Engineer: The target is the YopX protein domain-containing protein.
Target sequence: MNTAYRVWDGEKMHYWDDGELSLIISGGEWRLCRNIVGALYPICIASSAQKNTSLMWGTGLKDETGKMIYPGNEIEFYVEGFSIPSKMVRLTKTIETSGGIHNVRGDYGENIRIIGDVYEKKEGAE
Starting binder sequence: GEAERAALLAAARRALRNPGITDPDTRRKLRRIVWILTEVDDITPEVFNMMASYVARVIAENQ
All structures and binding effects discussed here are computed predictions, and no experiment stands behind any of them.

Engineer: Take the starting design as the reference. The first variant carries D41->P in the loop after helix 2, plus M50->E and Y54->F in helix 3. How does it fare?

Analyst: It is expected to be a far stronger binder, so all three mutations enter the reference. M50 rested against the target's F82 and V89. E50 gives up V89 but stays on F82, and its side chain H-bonds to the backbone of the target's F82 and S83 and forms a salt bridge with K87. An acid probably suits this edge, where a lysine and open backbone groups are in reach. F54 keeps Y54's contact with F82, while P41 loses an H-bond to the backbone of T94. Binder R28 also gains a salt bridge with the target's E80. The mutations came together, so none can claim the gain alone.

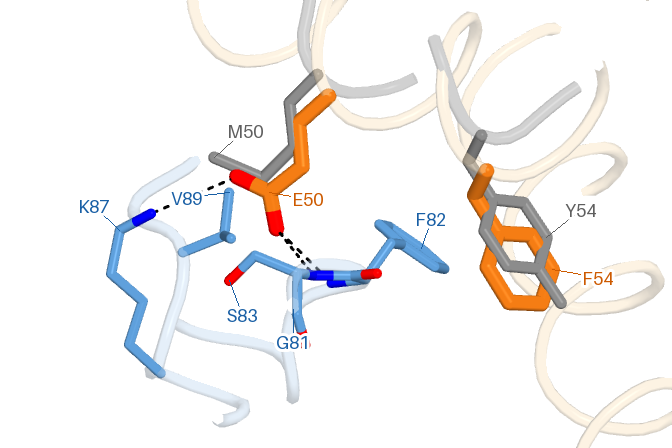
M50->E and Y54->F beside target residues F82, S83, K87 and V89, with the old side chains in gray, the new ones in orange and the target in blue. In every panel, a dashed line is a polar contact in that particular model; the description keeps to bonds found in a majority of the models.

Engineer: On that new reference, try R5->I in helix 1, I33->L in helix 2 and E50->D in helix 3.

Analyst: This variant is predicted to impair binding, so the reference stays. Residue 5 has no steady target contact either way, and L33 covers the target's F82 as I33 did. D50 keeps the side-chain H-bonds to the backbone of F82 and S83, but the salt bridge with K87 is gone, perhaps because aspartate is shorter.

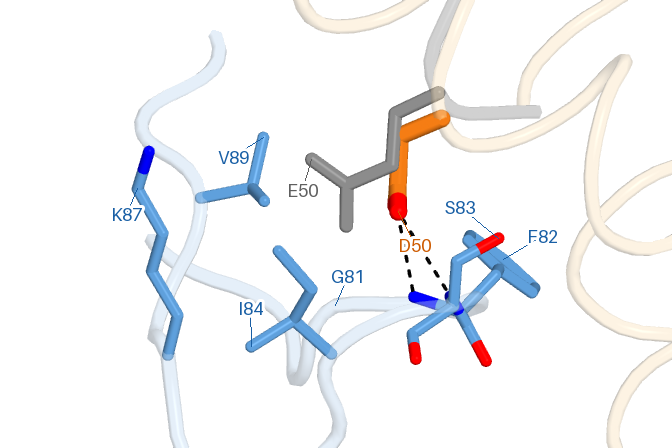
E50->D near target residues F82, S83 and K87.

Engineer: What about R28->Y with I36->Q, both in helix 2?

Analyst: Predicted affinity decreases sharply, and neither mutation is kept. In the reference, R28 pairs with the target's E80, and I36 sits against F82 and L91. The model places neither new residue reliably, so there are no contacts to compare. A polar glutamine is a doubtful replacement for isoleucine between two greasy target residues.

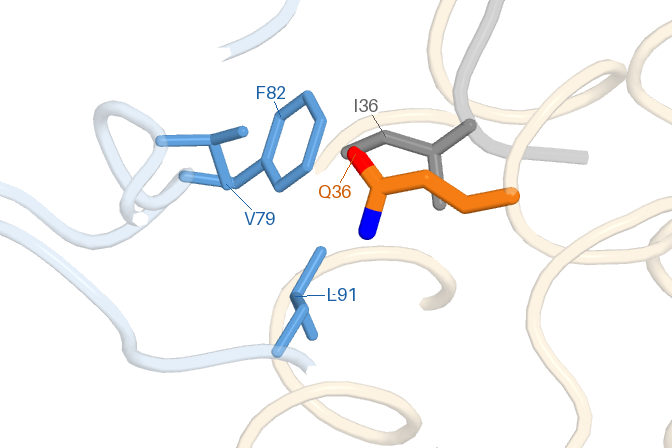
I36->Q near target residues V79, F82 and L91.

Engineer: Next, I33->L, E50->D and V47->F, the last at the start of helix 3.

Analyst: The variant is computed to be neither favorable nor unfavorable, and the reference is unchanged. V47 touches only the target's V89, whereas F47 spreads over V79, F82, V89 and L91. Against that, D50 loses K87, R28 loses its salt bridge with E80, and I36 trades L91 for V79. The larger aromatic surface may roughly offset those losses.

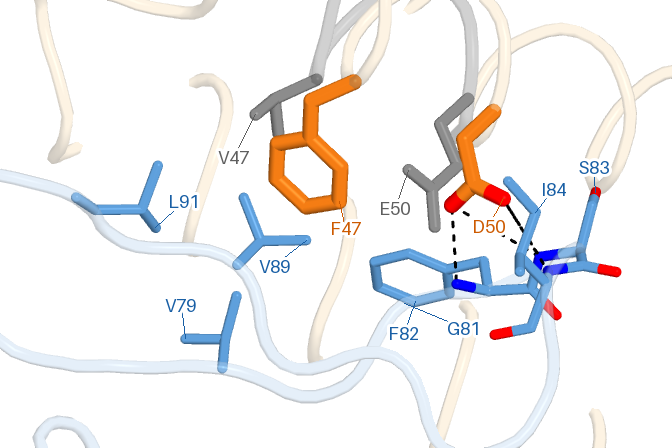
E50->D and V47->F near target residues V79, F82, S83, V89 and L91.

Engineer: Now R28->K and R32->N in helix 2, with V47->I in helix 3.

Analyst: It is expected to be a much weaker binder, and it is dropped. K28 loses the salt bridge with the target's E80 and merely grazes D107. N32 keeps F82 and gains Y108 but leaves V79, while I47 adds L91 to V89. The shorter, uncharged asparagine may be a poor stand-in for arginine, though the predictions do not separate the three mutations.

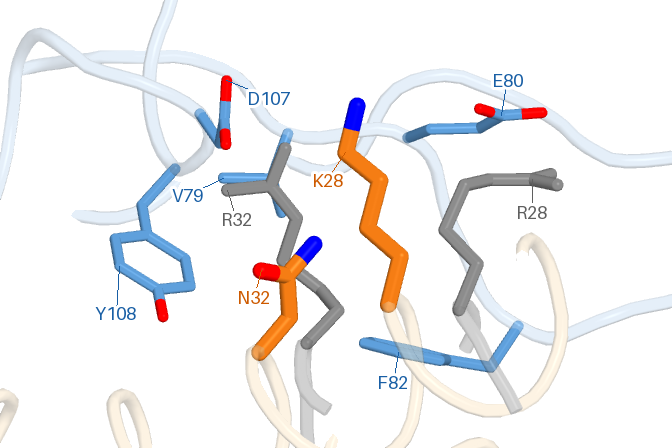
R32->N and R28->K near target residues V79, E80, F82, D107 and Y108.

Engineer: And T44->S in the loop, together with V47->F and E50->D?

Analyst: Predicted affinity barely moves, so the reference stands. Residue 44 has no steady target contact before or after. F47 again covers V79, F82, V89 and L91 on the target, while the salt bridges from E50 to K87 and from R28 to E80 disappear. As before, added aromatic contact probably balances lost charge pairing.

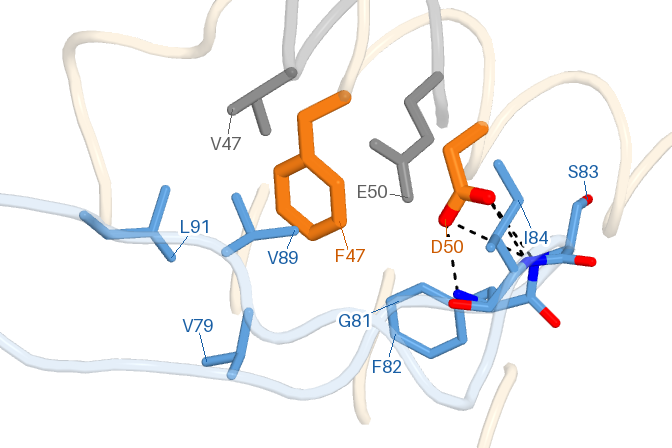
E50->D and V47->F near target residues V79, F82, S83, V89 and L91, here from the variant with T44->S.

Engineer: Consider I36->V and E39->H in helix 2, with E50->A in helix 3.

Analyst: The variant is computed to be highly unfavorable and is not carried forward. V36 only brushes the target's L91 and loses F82. H39 keeps its backbone H-bond to K93 but not the salt bridge. A50 skims F82, with every H-bond and the K87 salt bridge gone. Alanine is likely too small and nonpolar to do glutamate's work, but the three losses are entangled.

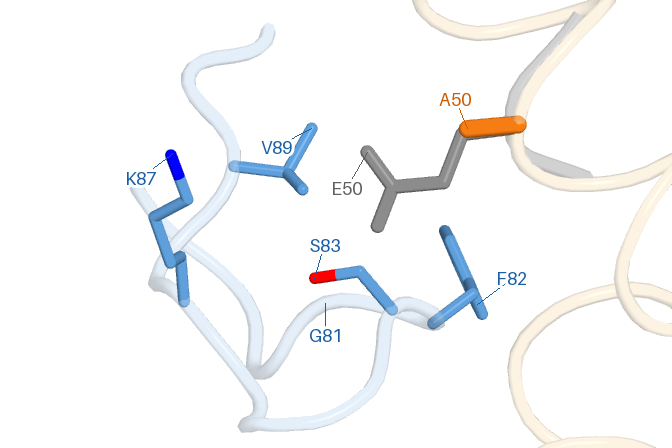
E50->A near target residues F82, S83, K87 and V89.

Engineer: What do R32->I and I36->V do as a pair in helix 2?

Analyst: They are predicted to impair binding severely, so the reference remains. I32 still covers the target's V79 and F82 and even adds Y108, while V36 keeps L91 but loses F82. W35 also gives up R105 and G106. Since greasy contact at position 32 is not reduced, the missing positive charge there may matter.

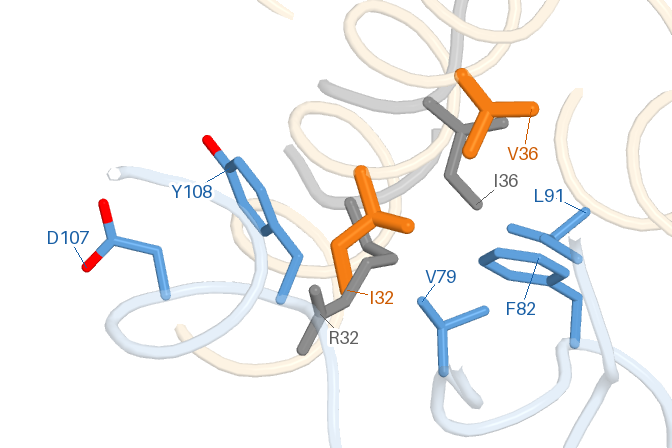
R32->I and I36->V near target residues V79, F82, L91, D107 and Y108.

Engineer: Now R13->A in helix 1 and R32->K in helix 2.

Analyst: This one is predicted to improve binding, and both mutations join the reference. Residue 13 has no steady target contact before or after. K32 stays against the target's V79 and F82, and its side chain now H-bonds to the backbone of D107. Around it, W35 shifts from R105 and G106 to pack and H-bond with D107, and E39 gains an H-bond to H102. Lysine keeps arginine's positive charge and much of its length, which plausibly suits this spot.

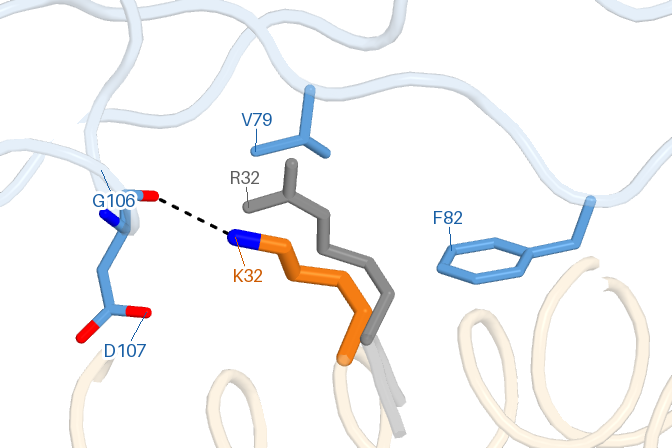
R32->K near target residues V79, F82, G106 and D107.

Engineer: With K32 and A13 in place, try E39->Q in helix 2, and M51->K and F54->Y in helix 3.

Analyst: Predicted affinity decreases by a large margin, and none of the three is kept. Q39 retains the backbone H-bond to the target's K93 and leans on H102, but it loses the salt bridge with K93 and the H-bond to H102. K51 gains an H-bond to the backbone of E80, and Y54 still meets F82. Neutral glutamine cannot pair with K93's charge, which may be part of the cost.

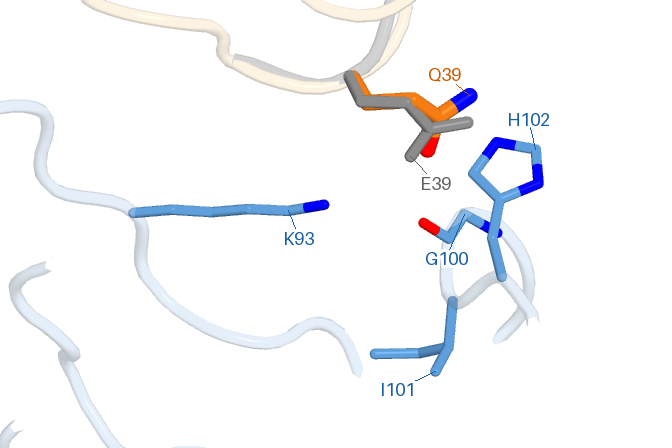
E39->Q near target residues K93 and H102.

Engineer: How about K32->A with W35->Y in helix 2?

Analyst: It is expected to be a far weaker binder, so the reference holds. A32 loses the target's V79 and the H-bond to D107's backbone, though it touches F82 and Y108. Y35 keeps F77 and Y108 but swaps D107 for N103. Both new side chains are smaller, which probably leaves the surface less well covered.

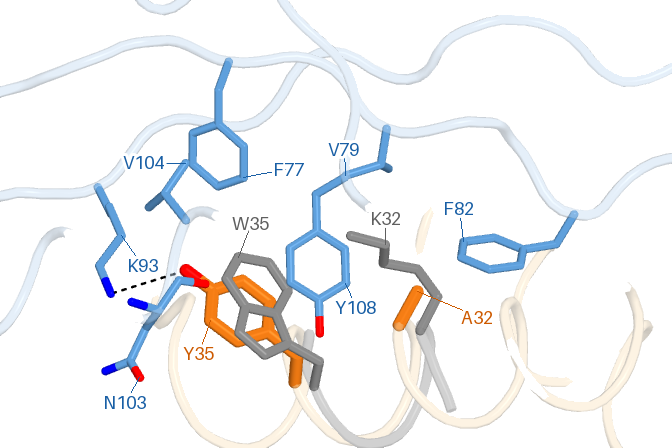
W35->Y and K32->A near target residues F77, V79, F82, N103 and Y108.

Engineer: Then K32->M in helix 2, with F54->L and R57->L in helix 3?

Analyst: The result is computed to be strongly unfavorable, and the variant is discarded. M32 covers the target's V79, F82 and Y108 but loses the H-bond to D107's backbone. L54 stays on F82, while L57 loses R57's side-chain H-bond to F82's backbone. Removing two positive, polar side chains is a likely liability, though the shares are unknown.

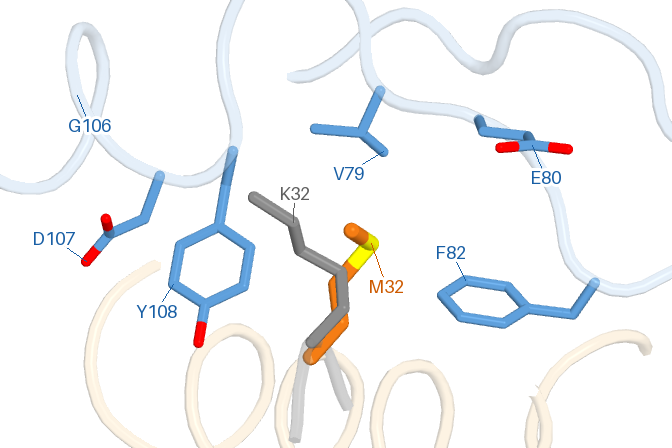
K32->M near target residues V79, F82, D107 and Y108.

Engineer: What follows from K29->P, I33->M and E39->Q, all in helix 2?

Analyst: The combination is predicted to impair binding, and the reference is retained. P29 and M33 both still meet the target's F82, but P29 loses E80. Q39 keeps only its backbone H-bond to K93, without the salt bridge or the H-bond to H102. R28's salt bridge with E80 goes too. The loss of charge at position 39 is one plausible contributor.

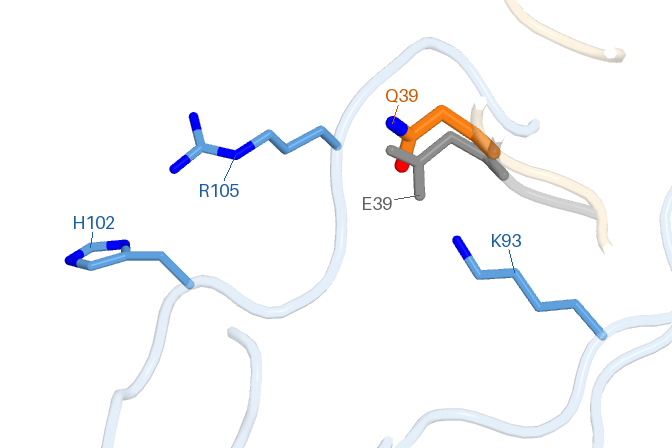
E39->Q near target residues K93, H102 and R105.

Engineer: Try a big aromatic: I33->W in helix 2, with E50->N in helix 3.

Analyst: Predicted affinity drops steeply, so neither mutation stays. W33 reaches the target's V79, F82 and V89 and H-bonds to the backbone of E80. Yet K32 and I36 both lose F82, and N50 hardly meets F82 and makes none of E50's H-bonds. Tryptophan's bulk may crowd its neighbors, while N50 could be costly in its own right.

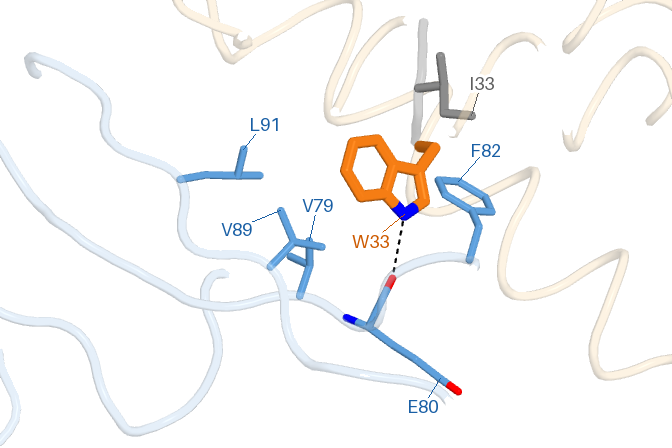
I33->W near target residues V79, E80, F82 and V89.

Engineer: And K32->D in helix 2, with V40->T in the loop?

Analyst: This variant is expected to be a much weaker binder and is set aside. D32 holds on to the target's F82 but loses V79 and the H-bond to D107's backbone, and W35 and E39 lose their H-bonds to D107 and H102. Residue 40 makes only slight contact either way. Swapping a long positive side chain for a short negative one is the likelier problem.

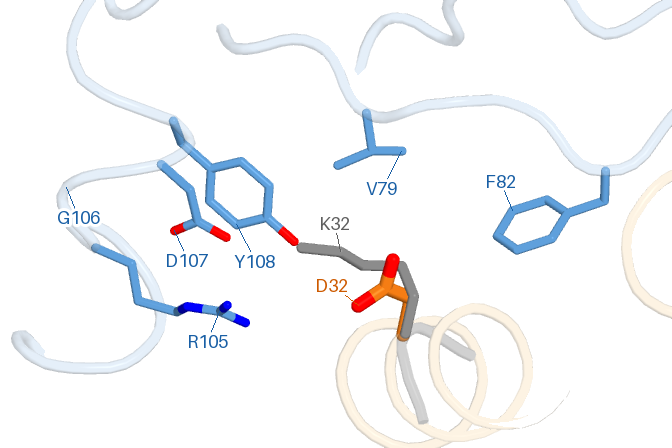
K32->D near target residues V79, F82, D107 and Y108.

Engineer: Now K32->L and W35->D in helix 2, plus P41->E in the loop.

Analyst: Binding is predicted to be impaired heavily, and the reference does not change. L32 covers V79, F82 and Y108 on the target but lacks the H-bond to D107's backbone. D35 only grazes N103, giving up F77, D107 and Y108. E41 lies near the target's E96, which has the same charge. A small acid probably cannot replace tryptophan's broad aromatic surface.

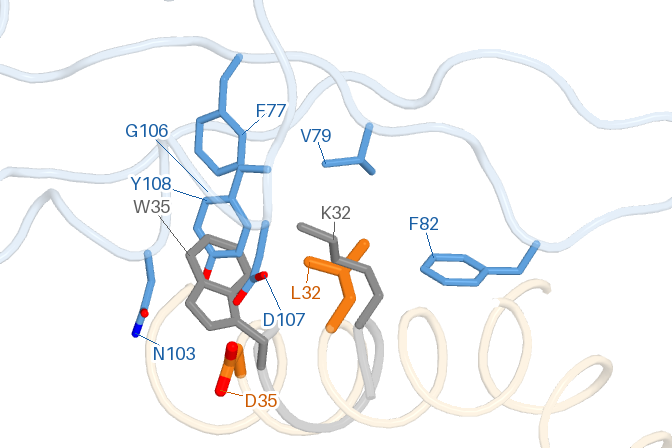
K32->L and W35->D near target residues F77, V79, F82, D107 and Y108.

Engineer: What of E39->D in helix 2 with V47->L in helix 3?

Analyst: The pair is computed to be unfavorable, so the reference stays. L47 adds F82 and L91 to V89 on the target. D39, however, keeps only the backbone H-bond to K93, losing the salt bridge and the H-bond to H102. The acid is still there but shorter, so reach may be the issue.

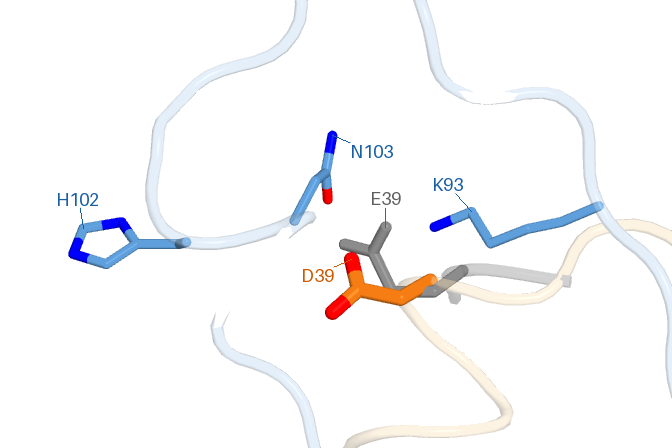
E39->D near target residues K93 and H102.

Engineer: Then K29->L in helix 2 and R57->Q near the end of helix 3?

Analyst: Predicted affinity falls a long way, and both are rejected. L29 keeps the target's F82 but loses E80. Q57 has no steady contact, so R57's H-bond to F82's backbone is missing. Both mutations remove a positive charge, a plausible handicap near E80.

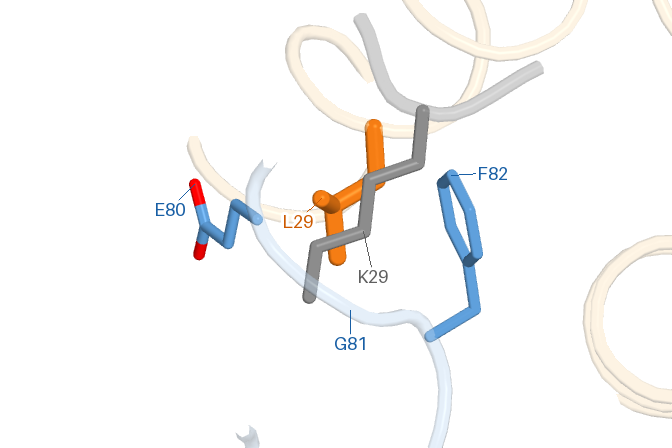
K29->L near target residues E80 and F82.

Engineer: And K29->I, I33->T and W35->V together in helix 2?

Analyst: It is expected to be a far weaker binder, and the reference is kept. The model settles on no reliable placement for the new residues, so the contacts cannot explain the result. In the reference, these positions meet the target's E80, F82, F77, D107 and Y108. Losing tryptophan's large aromatic surface is one possible reason.

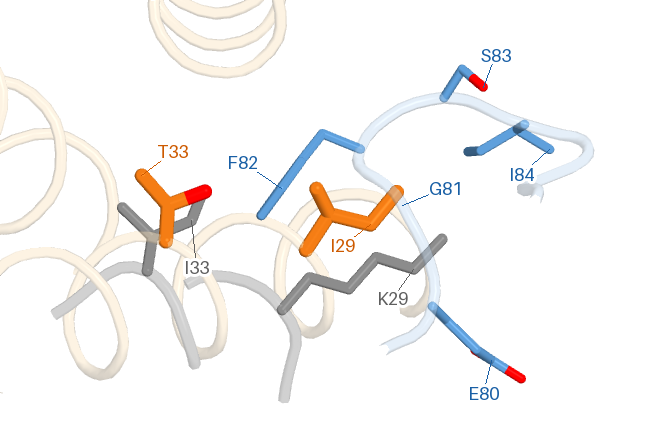
K29->I and I33->T near target residues E80, F82 and S83.

Engineer: Which design comes out best overall?

Analyst: The reference carrying R13->A, R32->K, D41->P, M50->E and Y54->F. It is predicted to bind far more strongly than the starting design, through a confidently modelled interface.
Best design sequence: GEAERAALLAAAARALRNPGITDPDTRRKLRKIVWILTEVPDITPEVFNEMASFVARVIAENQ

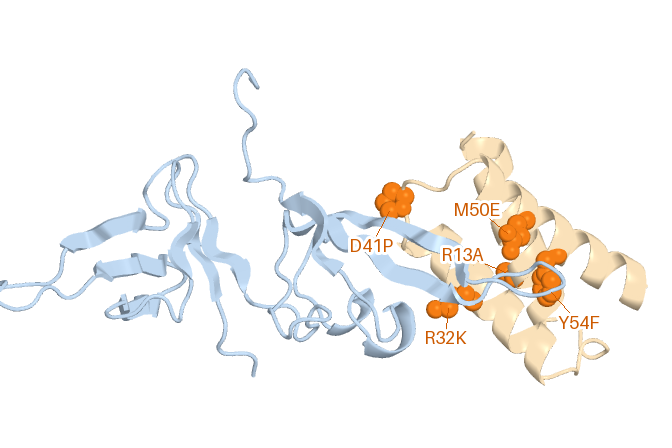
The whole complex, with the target in pale blue, the binder in pale orange and the side chains that differ from the start as orange spheres.

Engineer: What, then, does this target want from a binder?

Analyst: The predictions favor a helix pair closing around the target's F82. I33, I36, M51 and F54 supply the greasy contact. Leucine at 33 appears in a variant that breaks even, but valine or glutamine at 36 appears only in much weaker ones.

Position 32 favors a long, positive side chain. Lysine came in with the predicted gain, alongside a mutation that touches nothing, while asparagine, aspartate, alanine and three greasy residues all sit in far weaker variants. Position 35 favors tryptophan, which spans F77, D107 and Y108; tyrosine, aspartate and valine all accompany large predicted losses.

Glutamate suits position 39, facing K93 and H102, and position 50, beside the backbone of F82 and S83. At 39, glutamine, histidine and aspartate appear only in weaker variants. At 50, aspartate can break even when F47 is present, whereas alanine and asparagine come with large losses. Position 47 accepts valine or phenylalanine.

Positive side chains at 29 and 57 also look worth keeping, as does R28, though its salt bridge with E80 can vanish without a predicted net loss. What to avoid is trading charge for grease at the rim, or shrinking the tryptophan. Most of these mutations were tested in combination, so each lesson is a lean, not a proof.